The target is an anti-sigma factor antagonist from Pseudomonadota: MNVKLTFKREDRDNQAVLLRVKGDVTIHTSPRLREELKPLFSASMKEVHVALDDVGFMDSSGIATLVEGLQWARMTGGHFVLSGLSENVRDVFELAKLDTVFDIEDSTA

The starting design is an 89-residue minibinder: MSKKESKEILKIFQEKLLKVAEMILKGPTPEGIELFIELFDLVVEAKKEYDKGNEEWFKKKKKKPKEYDKIIKKKEEEVKKKLKLKKKQ

The site is mostly helical. One stretch of the target runs from S60 through I63, A64 and V67 to Q71 and W72; another runs from V92 through L95, A96 and the loop residue K97 to V101. The binder meets them with two helices and the loop between.

All structures and outcomes here are computed predictions, plausible but untested by experiment. Each mutant is compared with the baseline, the best design up to that point.

We begin with F40->Q in the binder's second helix, where phenylalanine rests against the target's S60, I63, V92 and A96. Does this strengthen or weaken the complex? It is predicted to weaken it, so F40 stays. Glutamine keeps S60 and I63 but loses V92 and A96. Its amide may sit awkwardly here, though the lost contacts need not be the cause.

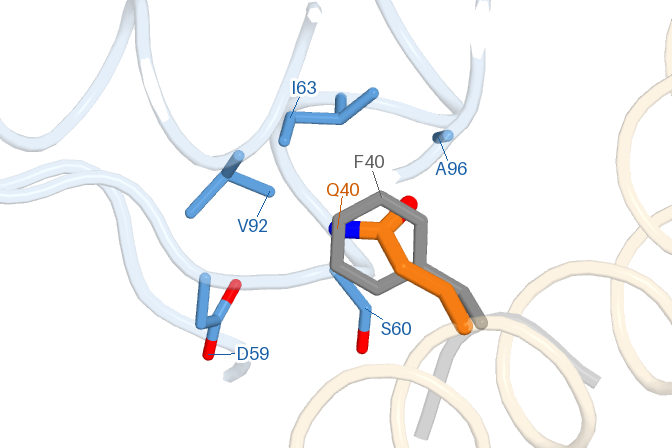
F40->Q beside target D59, S60, I63, V92 and A96, with the old side chain gray, the new one orange and target residues blue. The close-ups each come from a single predicted structure, whose polar contacts are dashed; the description keeps to bonds found in a majority of the models.

P28->L replaces a binder loop proline that touches the target's Q71. Would this mutant be a stronger or a weaker candidate? Stronger, the prediction says, and it becomes the baseline. Yet leucine finds no steady partner, and binder L25 loses target V67. The contacts do not explain the gain; perhaps the loop benefits from a less constrained backbone.

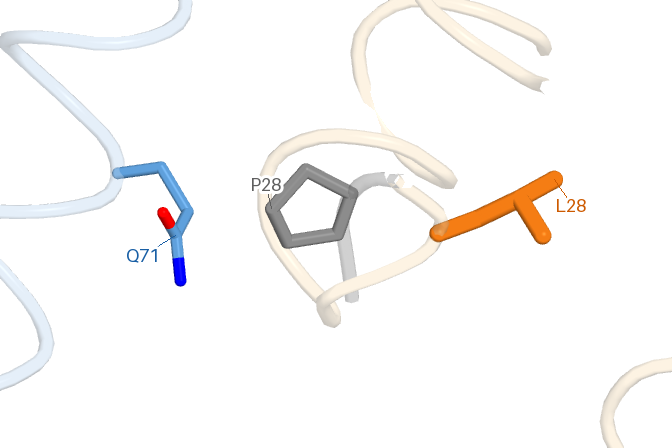
P28->L beside target Q71.

L17->I alters a leucine in the binder's first helix that lies against the target's A96. How does this mutant fare against the baseline? Worse, as modelled, and we keep leucine. Isoleucine still touches A96, so the cost may come from branching close to the backbone, which suits a helix less well.

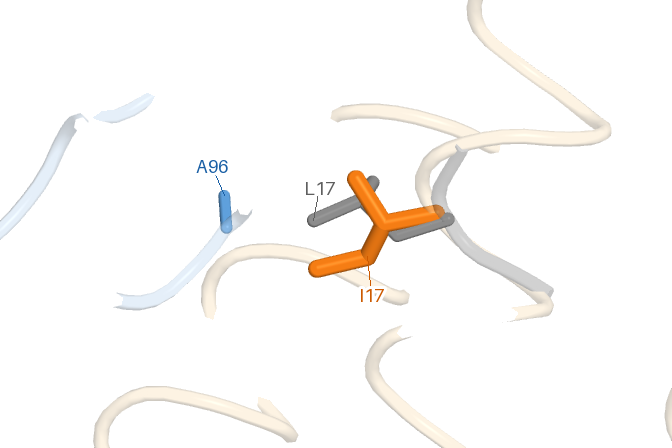
L17->I beside target A96.

A21->V enlarges a residue of the binder's first helix that has no lasting contact with the target. Which way does affinity shift? Upward, by prediction, and V21 joins L28 in the baseline. Valine reaches the target's V101, while binder L28 now settles against target E68, Q71 and W72. The added methyl groups probably fill a hydrophobic gap and may help seat the loop.

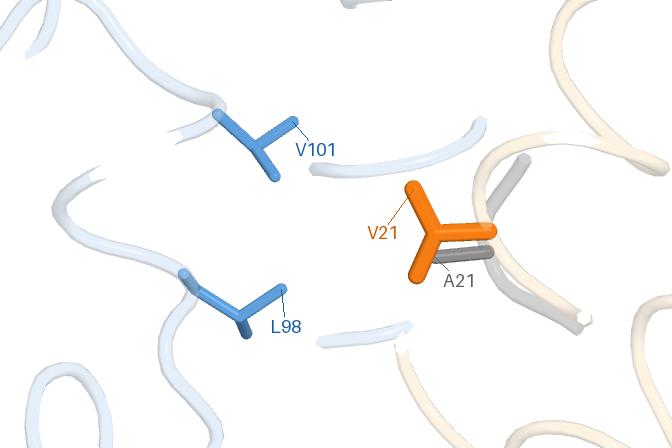
A21->V beside target L98 and V101.

Y50->L changes a tyrosine in the binder's second helix, also without a steady target partner. Does binding rise? No, predicted binding stays about flat, and the edit is dropped. Leucine makes no stable contact either, which suggests that this position lies outside the working interface.

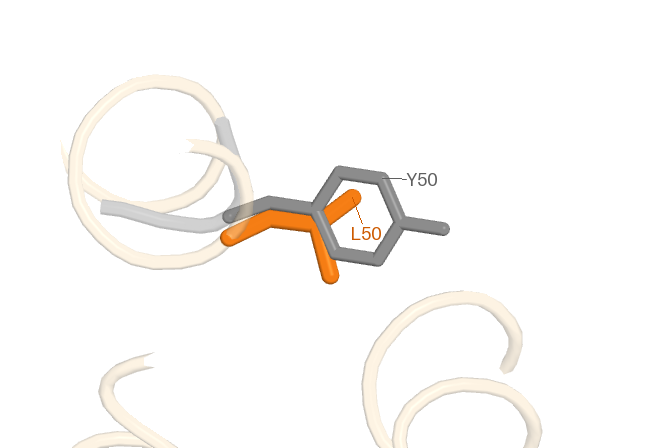
Y50->L, with no target residue near enough to be drawn.

F40->L exchanges the binder ring that spans target S60, I63, V92 and A96 for a smaller hydrophobic group. Does this mutant hold on more tightly? Seemingly not; its modelled grip is similar, and the baseline stands. Leucine touches only S60 and I63, and binder V21 loses target V101. Apparently this baseline can spare some of those contacts.

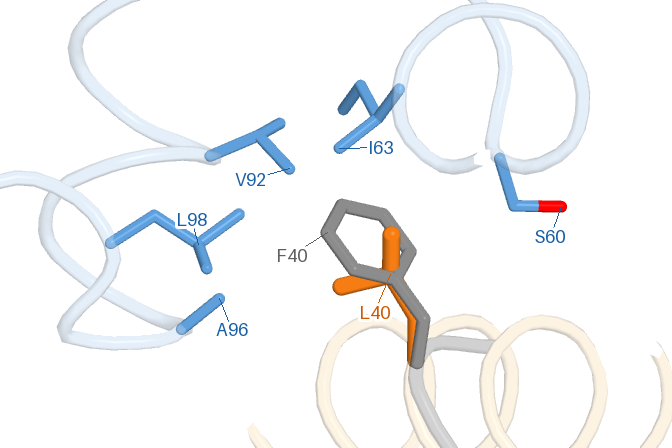
F40->L beside target S60, I63, V92, A96 and L98.

L17->S puts a small polar residue where the binder's leucine meets target A96. Is the complex strengthened or weakened? Weakened, according to the prediction, so leucine remains. Serine has no steady target contact, and binder L28 comes away from target E68, Q71 and W72. Losing hydrophobic bulk here may unsettle the helix and the loop beyond it.

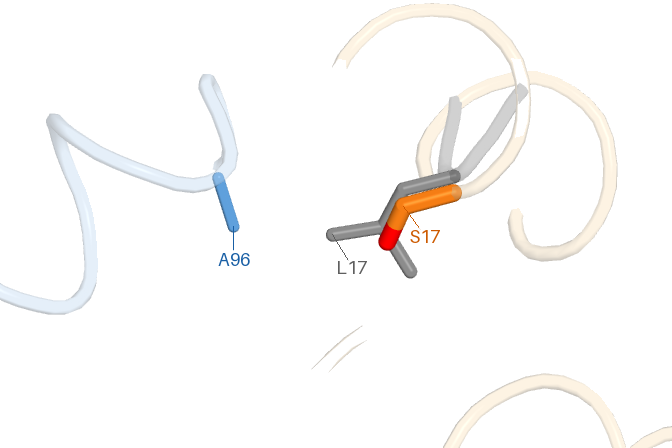
L17->S beside target A96.

Q14->N shortens a glutamine in the binder's first helix that hydrogen-bonds to the backbone of target L95 and leans on K97. Is this a stronger or a weaker candidate? We expect a weaker one, and leave it behind. Asparagine keeps K97 but loses the hydrogen bond, probably because it is one carbon too short. Binder I33 gains target A64, while binder L28 loses its hold on target E68, Q71 and W72.

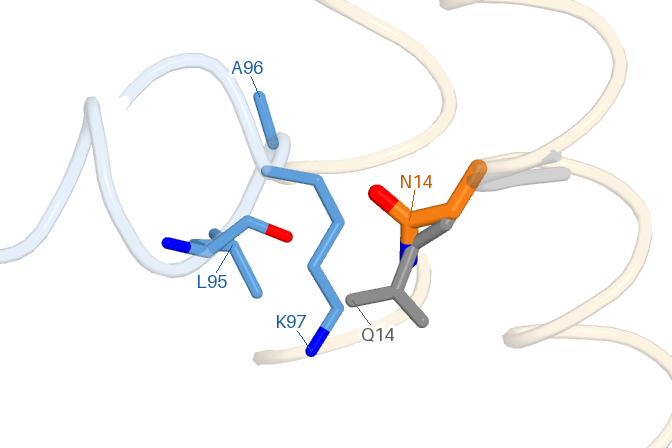
Q14->N beside target L95, A96 and K97.

L17->I returns, changing the binder's contact with target A96, now with V21 present. How does it fare in this setting? Worse again in the prediction, and it is set aside. Isoleucine retains A96, but binder L28 loses target W72. Together with the serine result, this suggests that both leucine's shape and its hydrophobicity matter.

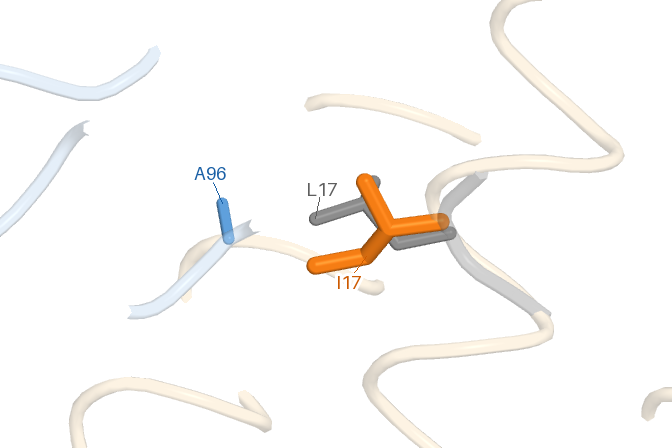
L17->I shown with target A96.

Q14->M replaces the binder's amide, bonded to the target's L95 backbone and lying against K97, with a nonpolar chain of similar length. In which direction does affinity move? Computed affinity drops, so Q14 stays. Methionine touches both L95 and K97 but makes no hydrogen bond. Reach alone appears insufficient.

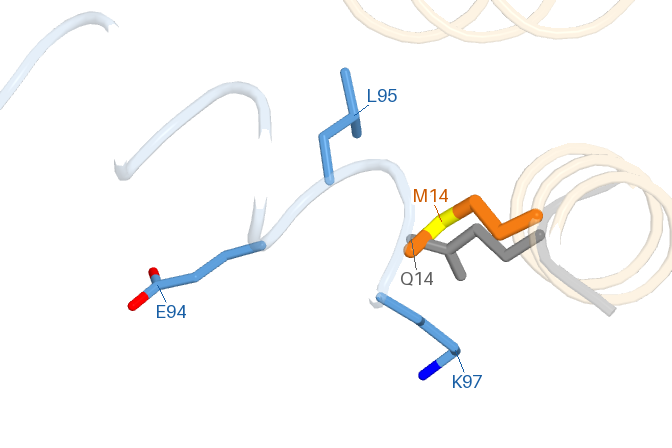
Q14->M beside target E94, L95 and K97.

Q14->Y puts an aromatic ring and hydroxyl in place of that same glutamine, the partner of target L95 and K97. Does binding rise? No, it is predicted to fall sharply, and the baseline is unchanged. Tyrosine keeps the backbone hydrogen bond and touches target A96 and K97; binder I33 and F40 even gain target A64 and L98, respectively. But binder L18, V21 and L28 lose target K97, V101 and E68, in that order. The bulky ring probably disturbs how the first helix sits.

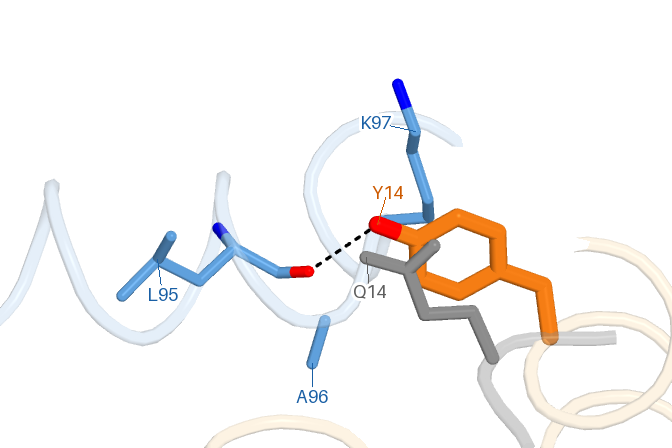
Q14->Y beside target L95, A96 and K97.

G27->S adds a side chain to a binder loop glycine that only grazes target Q71. Is the grip any tighter? Seemingly not; it is computed to be much the same, and we retain glycine. Serine also just brushes Q71, so its hydroxyl appears to add little.

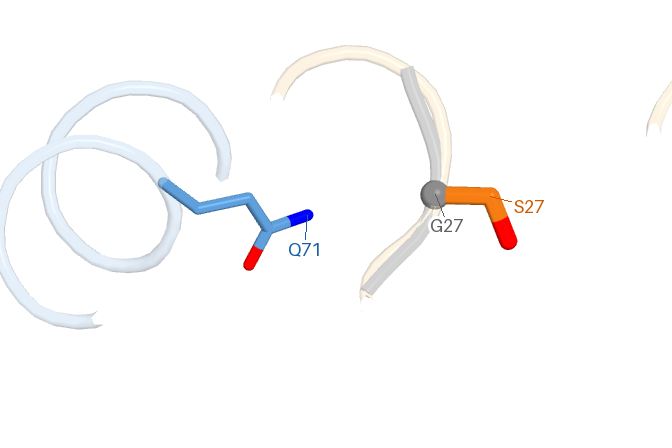
G27->S beside target Q71.

F36->Y adds a hydroxyl to a ring in the binder's second helix that sits on target I63, A64 and V67. Does that strengthen or weaken the complex? The modelled complex is far weaker, so F36 remains. Tyrosine touches the same residues, while binder L28 loses target W72. A likely cost is burying a polar group on a hydrophobic patch, where it gives up water without gaining a partner.

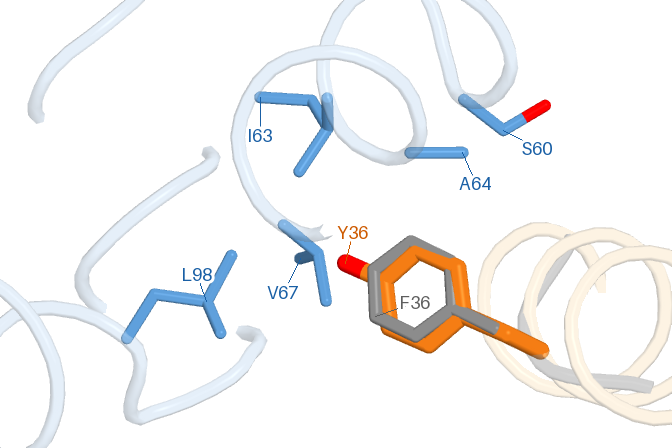
F36->Y beside target S60, I63, A64, V67 and L98.

F40->N places a short amide where the binder's ring covers target S60, I63, V92 and A96. Would this be a stronger or a weaker candidate? Neither; it is predicted to be about equivalent and is not carried forward. Asparagine contacts only S60, now with a hydrogen bond, and binder V21 loses target V101. That bond may offset the lost packing. Glutamine makes no such bond, but its baseline differs, so the comparison is imperfect.

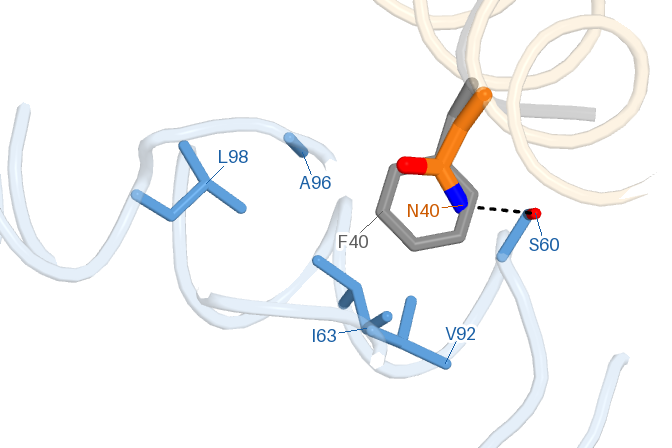
F40->N beside target S60, I63, V92, A96 and L98.

V44->P replaces a valine in the binder's second helix that lightly touches target L95. How does this mutant fare? Far worse, by prediction, and it is discarded. It cannot be placed on the target reliably, so we have no new contacts to read. Proline lacks the backbone NH that a helix uses for hydrogen bonding, and probably distorts the segment carrying binder F36, F40 and D41.

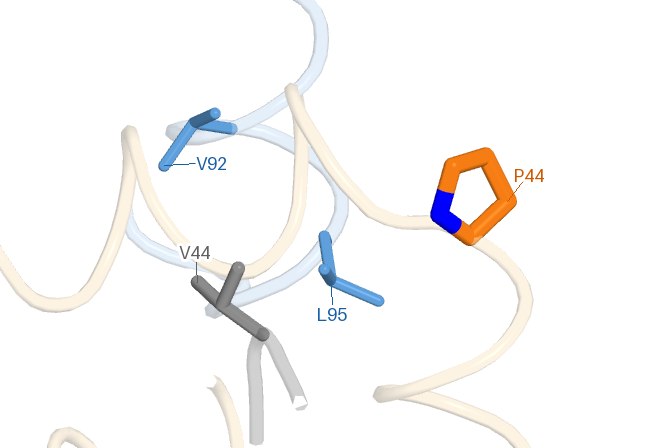
V44->P, laid onto the earlier design's pose, beside target V92 and L95.

Q14->W brings an indole to where the binder's glutamine bonds to the target's L95 backbone and touches K97. Which way does affinity go? Steeply downward, as computed, so glutamine stays. Tryptophan preserves both interactions, and binder F40 gains target L98, but binder L28 loses target W72 and binder V43 loses target L95. As with tyrosine, keeping the hydrogen bond seems unable to make up for the bulk.

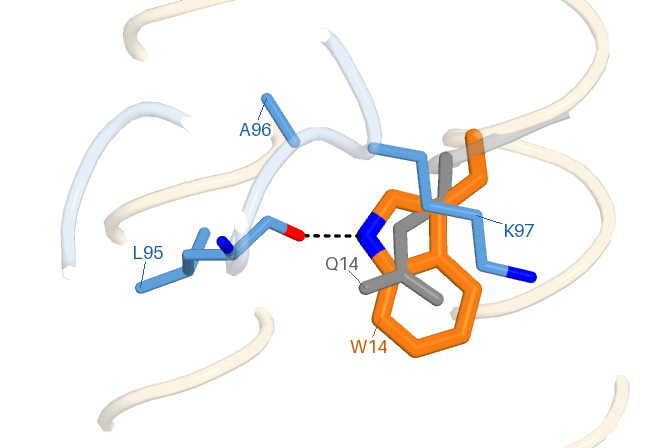
Q14->W beside target L95, A96 and K97.

The best design carries P28->L and A21->V, and is predicted to be far better than the start, with a confidently modelled interface: MSKKESKEILKIFQEKLLKVVEMILKGLTPEGIELFIELFDLVVEAKKEYDKGNEEWFKKKKKKPKEYDKIIKKKEEEVKKKLKLKKKQ

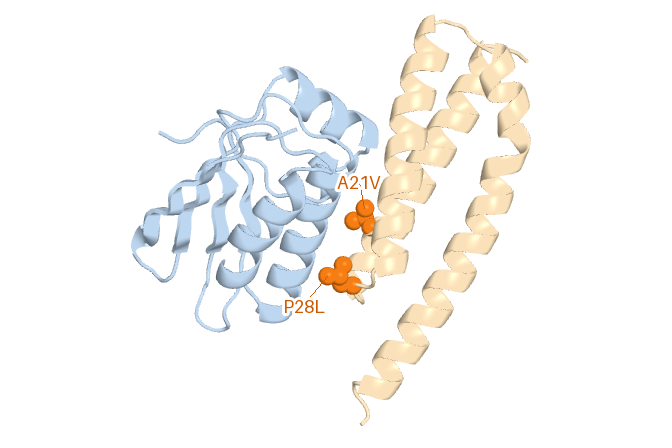
The final complex, with the target pale blue, the binder pale orange and the side chains changed by P28->L and A21->V as orange spheres.

What, then, does this target want? On the binder's first helix, the predictions favor a slender hydrogen-bonding glutamine at 14 to reach the target's L95 backbone, leucine at 17 against target A96, and valine at 21 against target V101. In the binder's loop they favor leucine at 28, which lies on target E68, Q71 and W72 once V21 is present.

On the binder's second helix they favor phenylalanine at 36, over the target's hydrophobic I63, A64 and V67. Binder position 40 is more tolerant: leucine and asparagine roughly match phenylalanine in the improved design, although glutamine does worse in the starting one. Binder D41 hydrogen-bonds to target S60, but its importance is untested, and the edits at binder 27 and 50 make little difference.

The predictions argue against a shorter, nonpolar or especially an aromatic side chain at binder position 14, isoleucine or serine at 17, a ring hydroxyl at 36, and proline within the helix at 44.